# Fitting a minibinder to a bacterial four helix bundle protein

Near the end of a bacterial four helix bundle protein, a phenylalanine offered its ring to the outside, one helical turn from a glycine. That protein was the target for a 93-residue minibinder.

Target sequence: MKHAFDYEKLDCYRLAVSVNRWFSRAGFPRGRSHLRDQGLRASDSVVCNIAEGCSKKGTVVGKSNLLTALGSAGECCAVLDCVSLSGSVEQQEKLRRIGAMLFKMSN

Starting binder: DEEVEAVVDAIFKAARIAIRLALYAGAAEVEVDGTVTLKNGKTHDIKFTRTFDPDYDEIAGILVVTFTIKAPDYTLTFTVKLILPKKKKKKSS

Predicted structure:
Amino acid sequence: MKHAFDYEKLDCYRLAVSVNRWFSRAGFPRGRSHLRDQGLRASDSVVCNIAEGCSKKGTVVGKSNLLTALGSAGECCAVLDCVSLSGSVEQQEKLRRIGAMLFKMSN
Amino acid sequence: DEEVEAVVDAIFKAARIAIRLALYAGAAEVEVDGTVTLKNGKTHDIKFTRTFDPDYDEIAGILVVTFTIKAPDYTLTFTVKLILPKKKKKKSS
Repeated sequence: MKHAFDYEKLDCYRLAVSVNRWFSRAGFPRGRSHLRDQGLRASDSVVCNIAEGCSKKGTVVGKSNLLTALGSAGECCAVLDCVSLSGSVEQQEKLRRIGAMLFKMSN
Repeated sequence: DEEVEAVVDAIFKAARIAIRLALYAGAAEVEVDGTVTLKNGKTHDIKFTRTFDPDYDEIAGILVVTFTIKAPDYTLTFTVKLILPKKKKKKSS
């Protein structure tokens, strides 16, 4: 019954890493490498800001990190809106779950 | 939680619109500022900034666009501010 705190932190970070890995392996269409690069950078930002925000939990700086991660998750979704890739819907669903966890942690 | 889901959906909608506008406009930066109003009247402010080109020297223009989105569970009103660079990074070939 009482594992929400530990699982939520772990799930958020693990989901972010899995999205990051997906972007690094995704086969973007020819001529769309700029979108792949933007998406990969945004997904890097999600991972790094979650890690930093969690380590500084309860501080203004930590909250700023988590809000940055939330915006970067939205950016990942926006990049995927611009292309039609196998598996992109699943990643967008993961990003929504990450967003919910980040919002709860930042408030 | 229904409130959390609504706010996250609104934030992601604002971010998706803002990022796509910035990409199409070739913006160096985008700023989003807005408010999510829930069915029960509670409000949540949203604000974020994303930099796409940190090396721009001068601003050619600033474009500000305001959106209102009415969804079943909330109303979202937000402003997208795009910083348009005068010159992009020079290509040296």

Every structure and every effect on binding here came from computation, not experiment.

At the start, the binder's first helix lay along the target from Phe103 to Glu75 and Ala78, with its second strand and a loop adding contacts. A script chose the mutations, making each on the running best, which was initially the starting design.

## 1. Tyrosine in place of His44

Introducing tyrosine in place of His44 gave no real shift in predicted binding. The histidine, on the binder's second strand, only grazed the target's Phe103, whereas tyrosine rested against it. Aromatic rings often pair well, but this pairing brought no clear gain and was not kept.

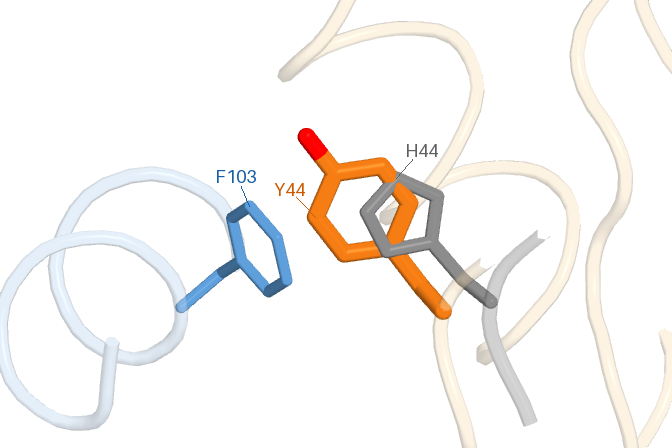
Tyrosine (orange) in place of His44 (gray), with the target's Phe103 (blue). In every panel, a dashed line is a polar contact in that particular model; only those that persist from model to model count as bonds in the text.

## 2. Glutamate in place of Val4

The bottom line on glutamate in place of Val4 was poorer predicted binding. Early in the first helix, valine had leaned on the target's Ala100, Phe103 and Lys104. The mutant could not be placed reliably, but a carboxylate probably suited this largely nonpolar patch badly, even with a lysine nearby.

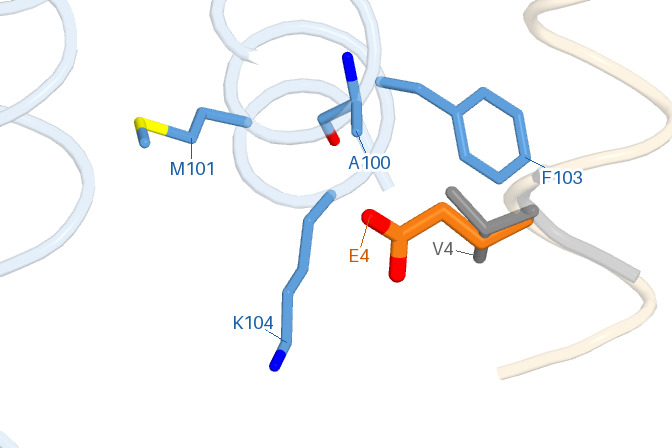
Glutamate in place of Val4, with the target's Ala100, Met101, Phe103 and Lys104.

## 3. Aspartate in place of Val8

With aspartate in place of Val8, the direction of predicted binding was steeply downward. One turn along the helix, this valine had covered the target's Gly99, Ala100 and Phe103. No trustworthy arrangement emerged for the mutant. Glycine lets a neighboring helix come very close, and burying a charge there was probably costly.

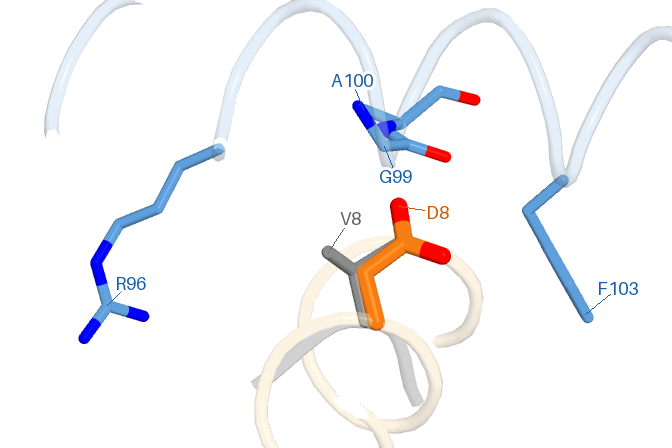
Aspartate in place of Val8, overlaid on the earlier design's pose, with the target's Arg96, Gly99, Ala100 and Phe103.

## 4. Glutamine in place of Arg20

Once glutamine stood in place of Arg20, the modelled interaction persisted essentially unaltered. From the first helix, both side chains merely brushed the target's Ala78, Asp81 and Cys82. The positive charge apparently added little despite the nearby aspartate, and the starting design remained the running best.

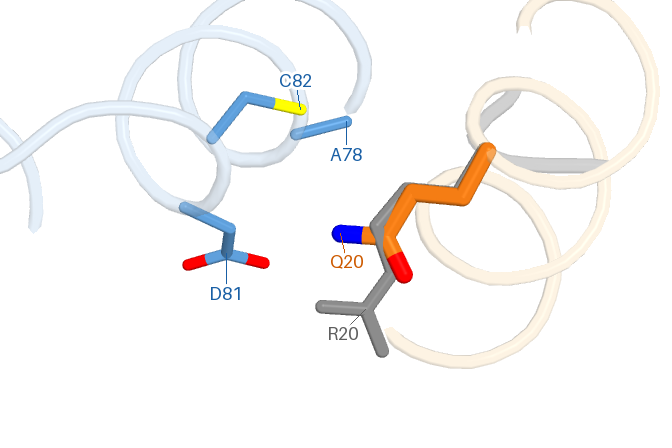
Glutamine in place of Arg20, with the target's Ala78, Asp81 and Cys82.

## 5. Phenylalanine in place of Leu23

There was reason to expect that phenylalanine in place of Leu23 made binding neither stronger nor weaker. Leucine, late in the first helix, had skimmed the target's Leu35 and Gln38. The larger ring settled against Leu35, but perhaps too near the edge of the site to matter.

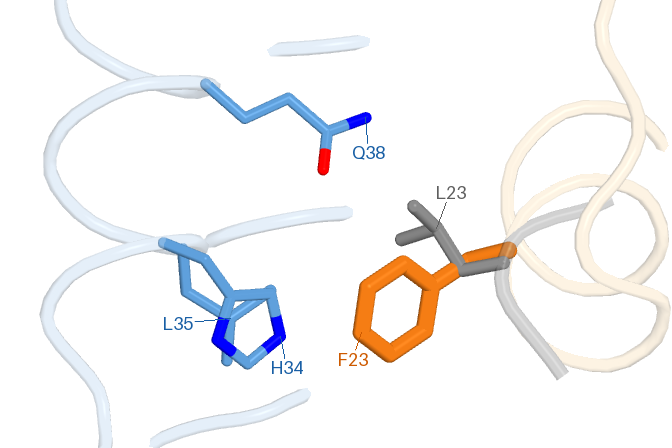
Phenylalanine in place of Leu23, with the target's His34, Leu35 and Gln38.

## 6. Tryptophan in place of Phe12

Introducing tryptophan in place of Phe12 brought a decline in predicted binding. From the middle of the first helix, phenylalanine had nestled among the target's Leu70, Ala73, Cys77, Leu95, Arg96 and Gly99. The mutant's placement was uncertain, but tryptophan's double ring may have been too bulky for this mostly hydrophobic pocket.

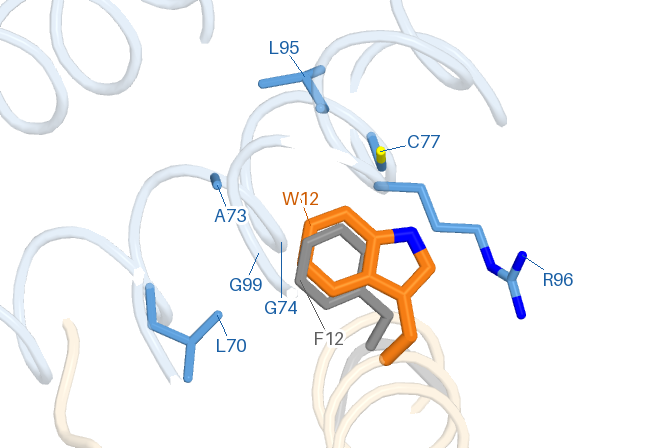
Tryptophan in place of Phe12, with target residues including Leu70, Ala73, Cys77 and Leu95.

## 7. Asparagine in place of Asp9

The verdict on asparagine in place of Asp9 was that computed binding was largely unaffected. This first-helix aspartate had formed a salt bridge with the target's Arg96, and the neutral amide made a hydrogen bond to it instead. The charge seemed dispensable, though aspartate stayed in the design.

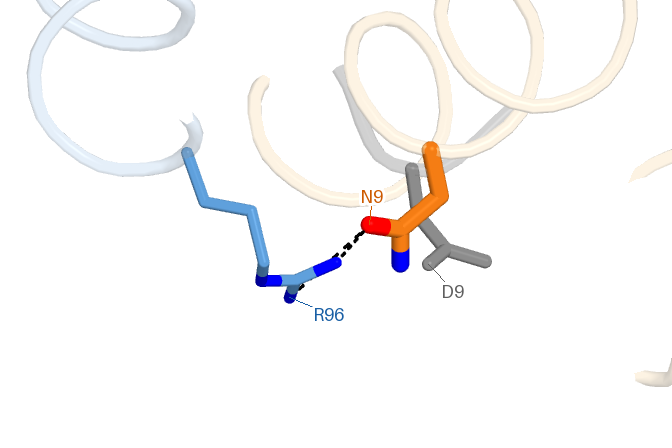
Asparagine in place of Asp9, with the target's Arg96.

## 8. Isoleucine in place of Val4

With isoleucine in place of Val4, predicted binding moved in neither direction. Isoleucine held on to the target's Ala100 and Phe103 while losing touch with Lys104. Unlike glutamate, it preserved valine's nonpolar character, which probably explained why it was tolerated.

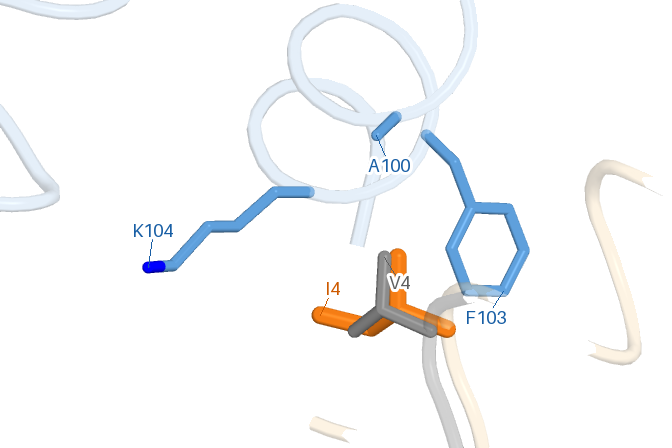
Isoleucine in place of Val4, with the target's Ala100, Phe103 and Lys104.

## 9. Alanine in place of Val4

Once alanine was introduced in place of Val4, the modelled interaction carried on much as before. Its methyl group still reached the target's Phe103, but no longer Ala100 or Lys104. Those lost contacts were apparently worth little. With nothing gained, valine stayed.

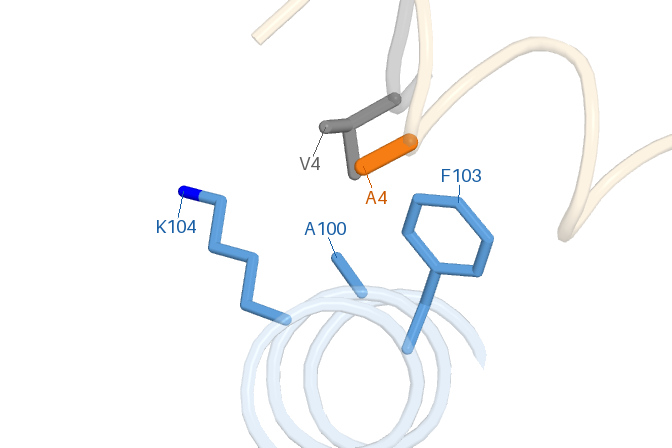
Alanine in place of Val4, with the target's Ala100, Phe103 and Lys104.

## 10. Lysine in place of Asp73

Lysine in place of Asp73 was expected to leave binding about where it was. Neither side chain made lasting contact with the target from this binder loop, which was presumably why even a charge reversal passed unnoticed.

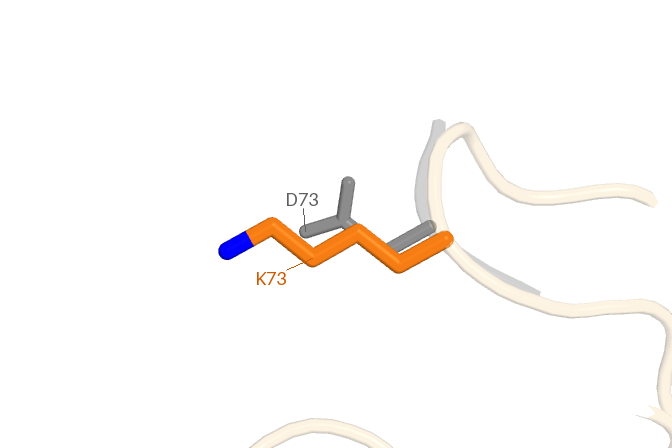
Lysine in place of the binder's Asp73, with no target residue near enough to draw.

## 11. Phenylalanine in place of Val8

Putting phenylalanine in place of Val8 produced a large decline in predicted binding. Valine's seat on the target's Gly99, Ala100 and Phe103 gave way to a complex with no dependable geometry. Being hydrophobic was evidently not enough, and the ring probably needed more room than the closely spaced helices allowed.

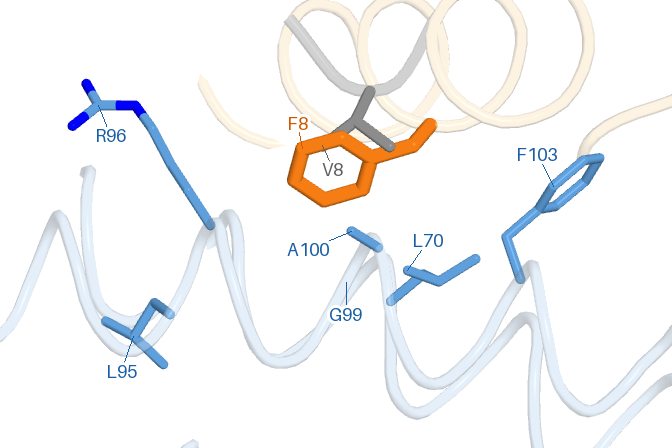
Phenylalanine in place of Val8, with target residues including Leu70, Gly99, Ala100 and Phe103.

## 12. Tyrosine in place of Leu23

The upshot of tyrosine in place of Leu23 was little change in predicted binding. Where leucine had hardly reached the target's Leu35 and Gln38, tyrosine lay against His34 and Leu35 and hydrogen-bonded to His34. As with phenylalanine, extra contact here earned nothing, and the mutation was dropped.

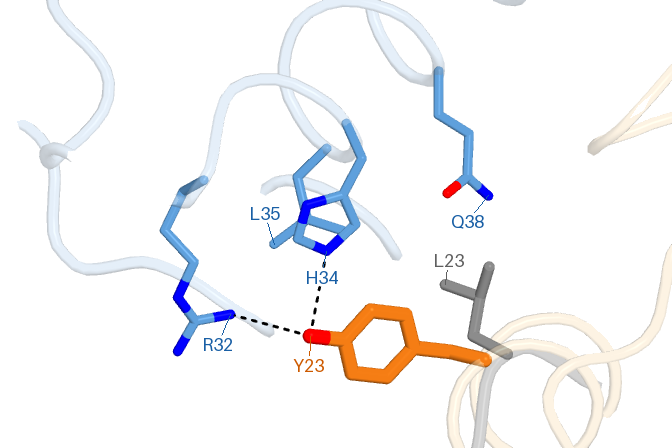
Tyrosine in place of Leu23, with the target's Arg32, His34, Leu35 and Gln38.

## 13. Tryptophan in place of Val4

For tryptophan in place of Val4, computed binding pointed downward. Valine had fitted against the target's Ala100, Phe103 and Lys104, but the mutant found no convincing position. Since alanine and isoleucine were both accepted, excess bulk was the likely problem.

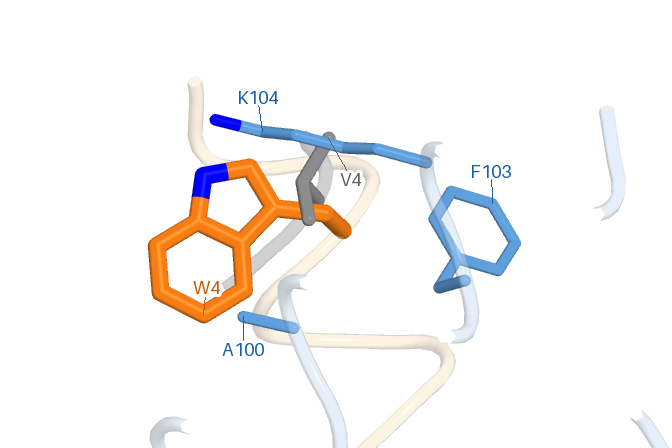
Tryptophan in place of Val4, with the target's Ala100, Phe103 and Lys104.

## 14. Glutamine in place of Phe12

Once glutamine stood in place of Phe12, the modelled interaction weakened sharply. The mutant's contacts could not be established, but a smaller, polar side chain would poorly replace a ring among the target's Leu70, Cys77 and Leu95. Together with the tryptophan result, this suggested a pocket selective for both size and hydrophobicity.

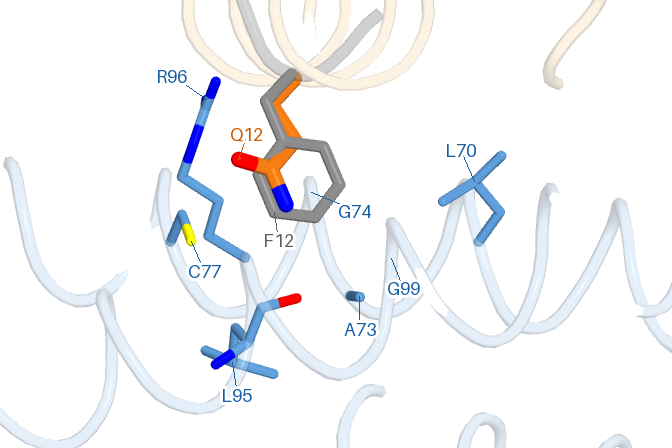
Glutamine in place of Phe12, with target residues including Leu70, Ala73, Cys77 and Leu95.

## 15. Phenylalanine in place of Ile19

There was reason to expect that phenylalanine in place of Ile19 made binding much stronger. Isoleucine, on the first helix, had touched the target's Glu75 and Ala78. The ring kept those contacts and extended to Leu35, Gln38 and Val79, apparently filling a partly hydrophobic hollow that isoleucine had left open. This mutant became the running best.

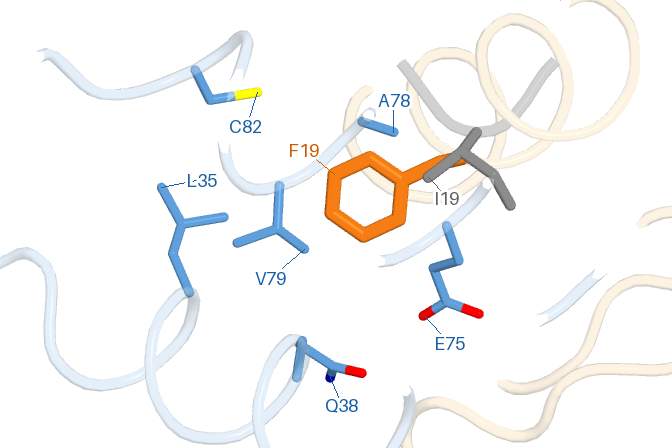
Phenylalanine in place of Ile19, with the target's Leu35, Gln38, Glu75, Ala78, Val79 and Cys82.

## 16. Isoleucine in place of Val8

Introducing isoleucine in place of Val8 caused a large drop in predicted binding. In the running best, valine touched only the target's Gly99, while isoleucine also met Ala100 and Phe103. Elsewhere, the binder's Arg50 came close to the target's like-charged Arg41. Even one extra carbon may have crowded this tight spot and shifted the binder, so valine stayed.

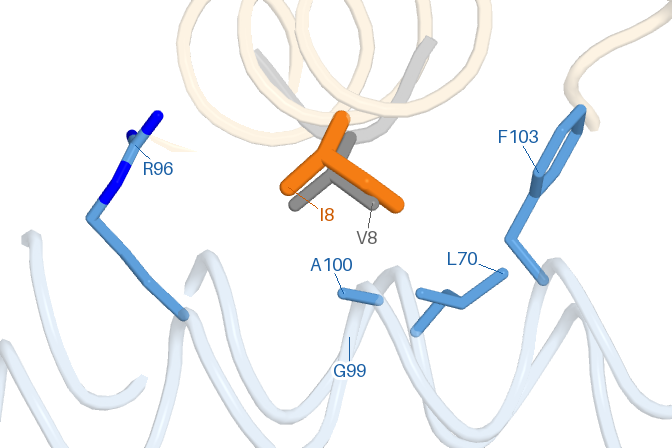
Isoleucine in place of Val8, with the target's Leu70, Arg96, Gly99, Ala100 and Phe103.

## 17. Tyrosine in place of His44, with Phe19 present

The bottom line on tyrosine in place of His44 this time was poorer predicted binding. Histidine now already rested on the target's Phe103, and tyrosine did the same. The binder's Arg16 also gained contact with the target's Asp81 and a hydrogen bond to Gln92. These contacts did not explain the loss, but a mutation that was neutral in one design had proved costly in another.

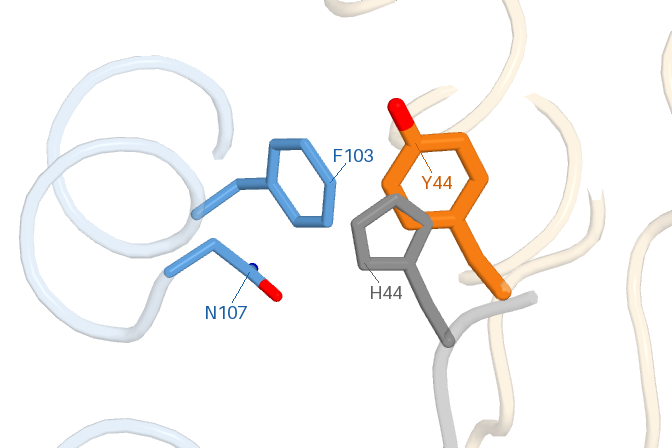
Tyrosine in place of His44, with the target's Phe103 and Asn107.

## 18. Methionine in place of Arg50

With methionine in place of Arg50, the direction of predicted binding was upward. The second-strand arginine had lain against the target's Ala42 and Glu75, forming a salt bridge with the latter. Methionine kept only a nonionic contact with Glu75.

Elsewhere, the binder's Arg16 settled against the target's Asp81, its Phe19 reached Cys82, and its Thr51 backbone hydrogen-bonded to Gln38. Removing a positive charge near the target's Arg41 may have allowed a closer fit that outweighed the lost salt bridge. Met50 joined Phe19 in the running best.

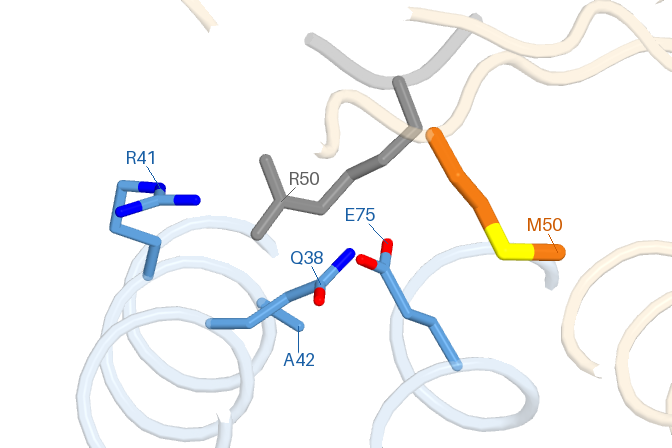
Methionine in place of Arg50, with the target's Gln38, Arg41, Ala42 and Glu75.

## 19. Phenylalanine in place of His44

Once phenylalanine was introduced in place of His44, the modelled interaction held steady. Both rings leaned on the target's Phe103, and histidine was retained. The comparison hinted that tyrosine's hydroxyl had been the trouble in mutant 17, although the designs also differed at position 50.

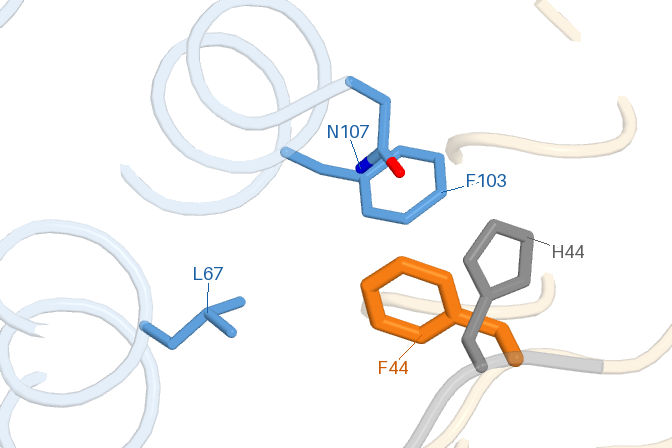
Phenylalanine in place of His44, with the target's Leu67, Phe103 and Asn107.

## What this target wants from a binder

The overall best was mutant 18, with phenylalanine in place of Ile19 and methionine in place of Arg50. Its interface was modelled with confidence, and its predicted binding was far better than the starting design's.

Final binder: DEEVEAVVDAIFKAARIAFRLALYAGAAEVEVDGTVTLKNGKTHDIKFTMTFDPDYDEIAGILVVTFTIKAPDYTLTFTVKLILPKKKKKKSS

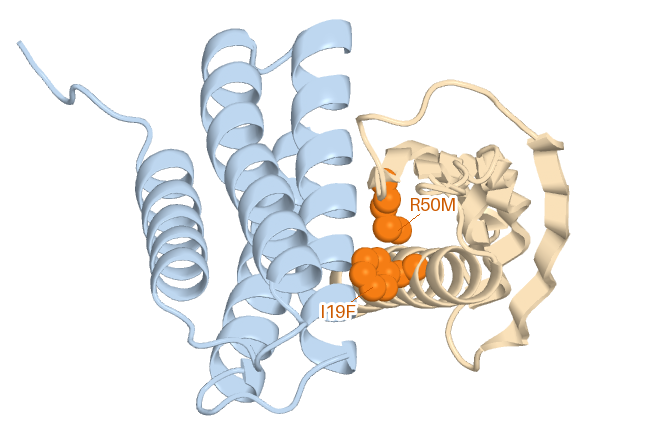
The final complex, with the target in pale blue, the binder in pale orange, and the binder's Phe19 and Met50 side chains as orange spheres.

The predictions favored a helix with side chains sized to each part of the site. Binder position 8 did best with valine against the target's Gly99, position 12 with phenylalanine between Cys77 and Leu95, and position 19 with another phenylalanine reaching Leu35 and Val79. Position 4 accepted small to medium nonpolar residues beside the target's Phe103. On the second strand, neutral methionine was preferred to arginine at position 50, while histidine or phenylalanine served at 44. The changes tried at binder positions 9, 20, 23 and 73 made little difference.

The predictions argued against negative charge at binder positions 4 and 8, tryptophan at 4 or 12, glutamine at 12, and tyrosine at 44 once Phe19 was present. They also strongly disfavored going larger than valine at position 8, where even isoleucine appeared to be too much.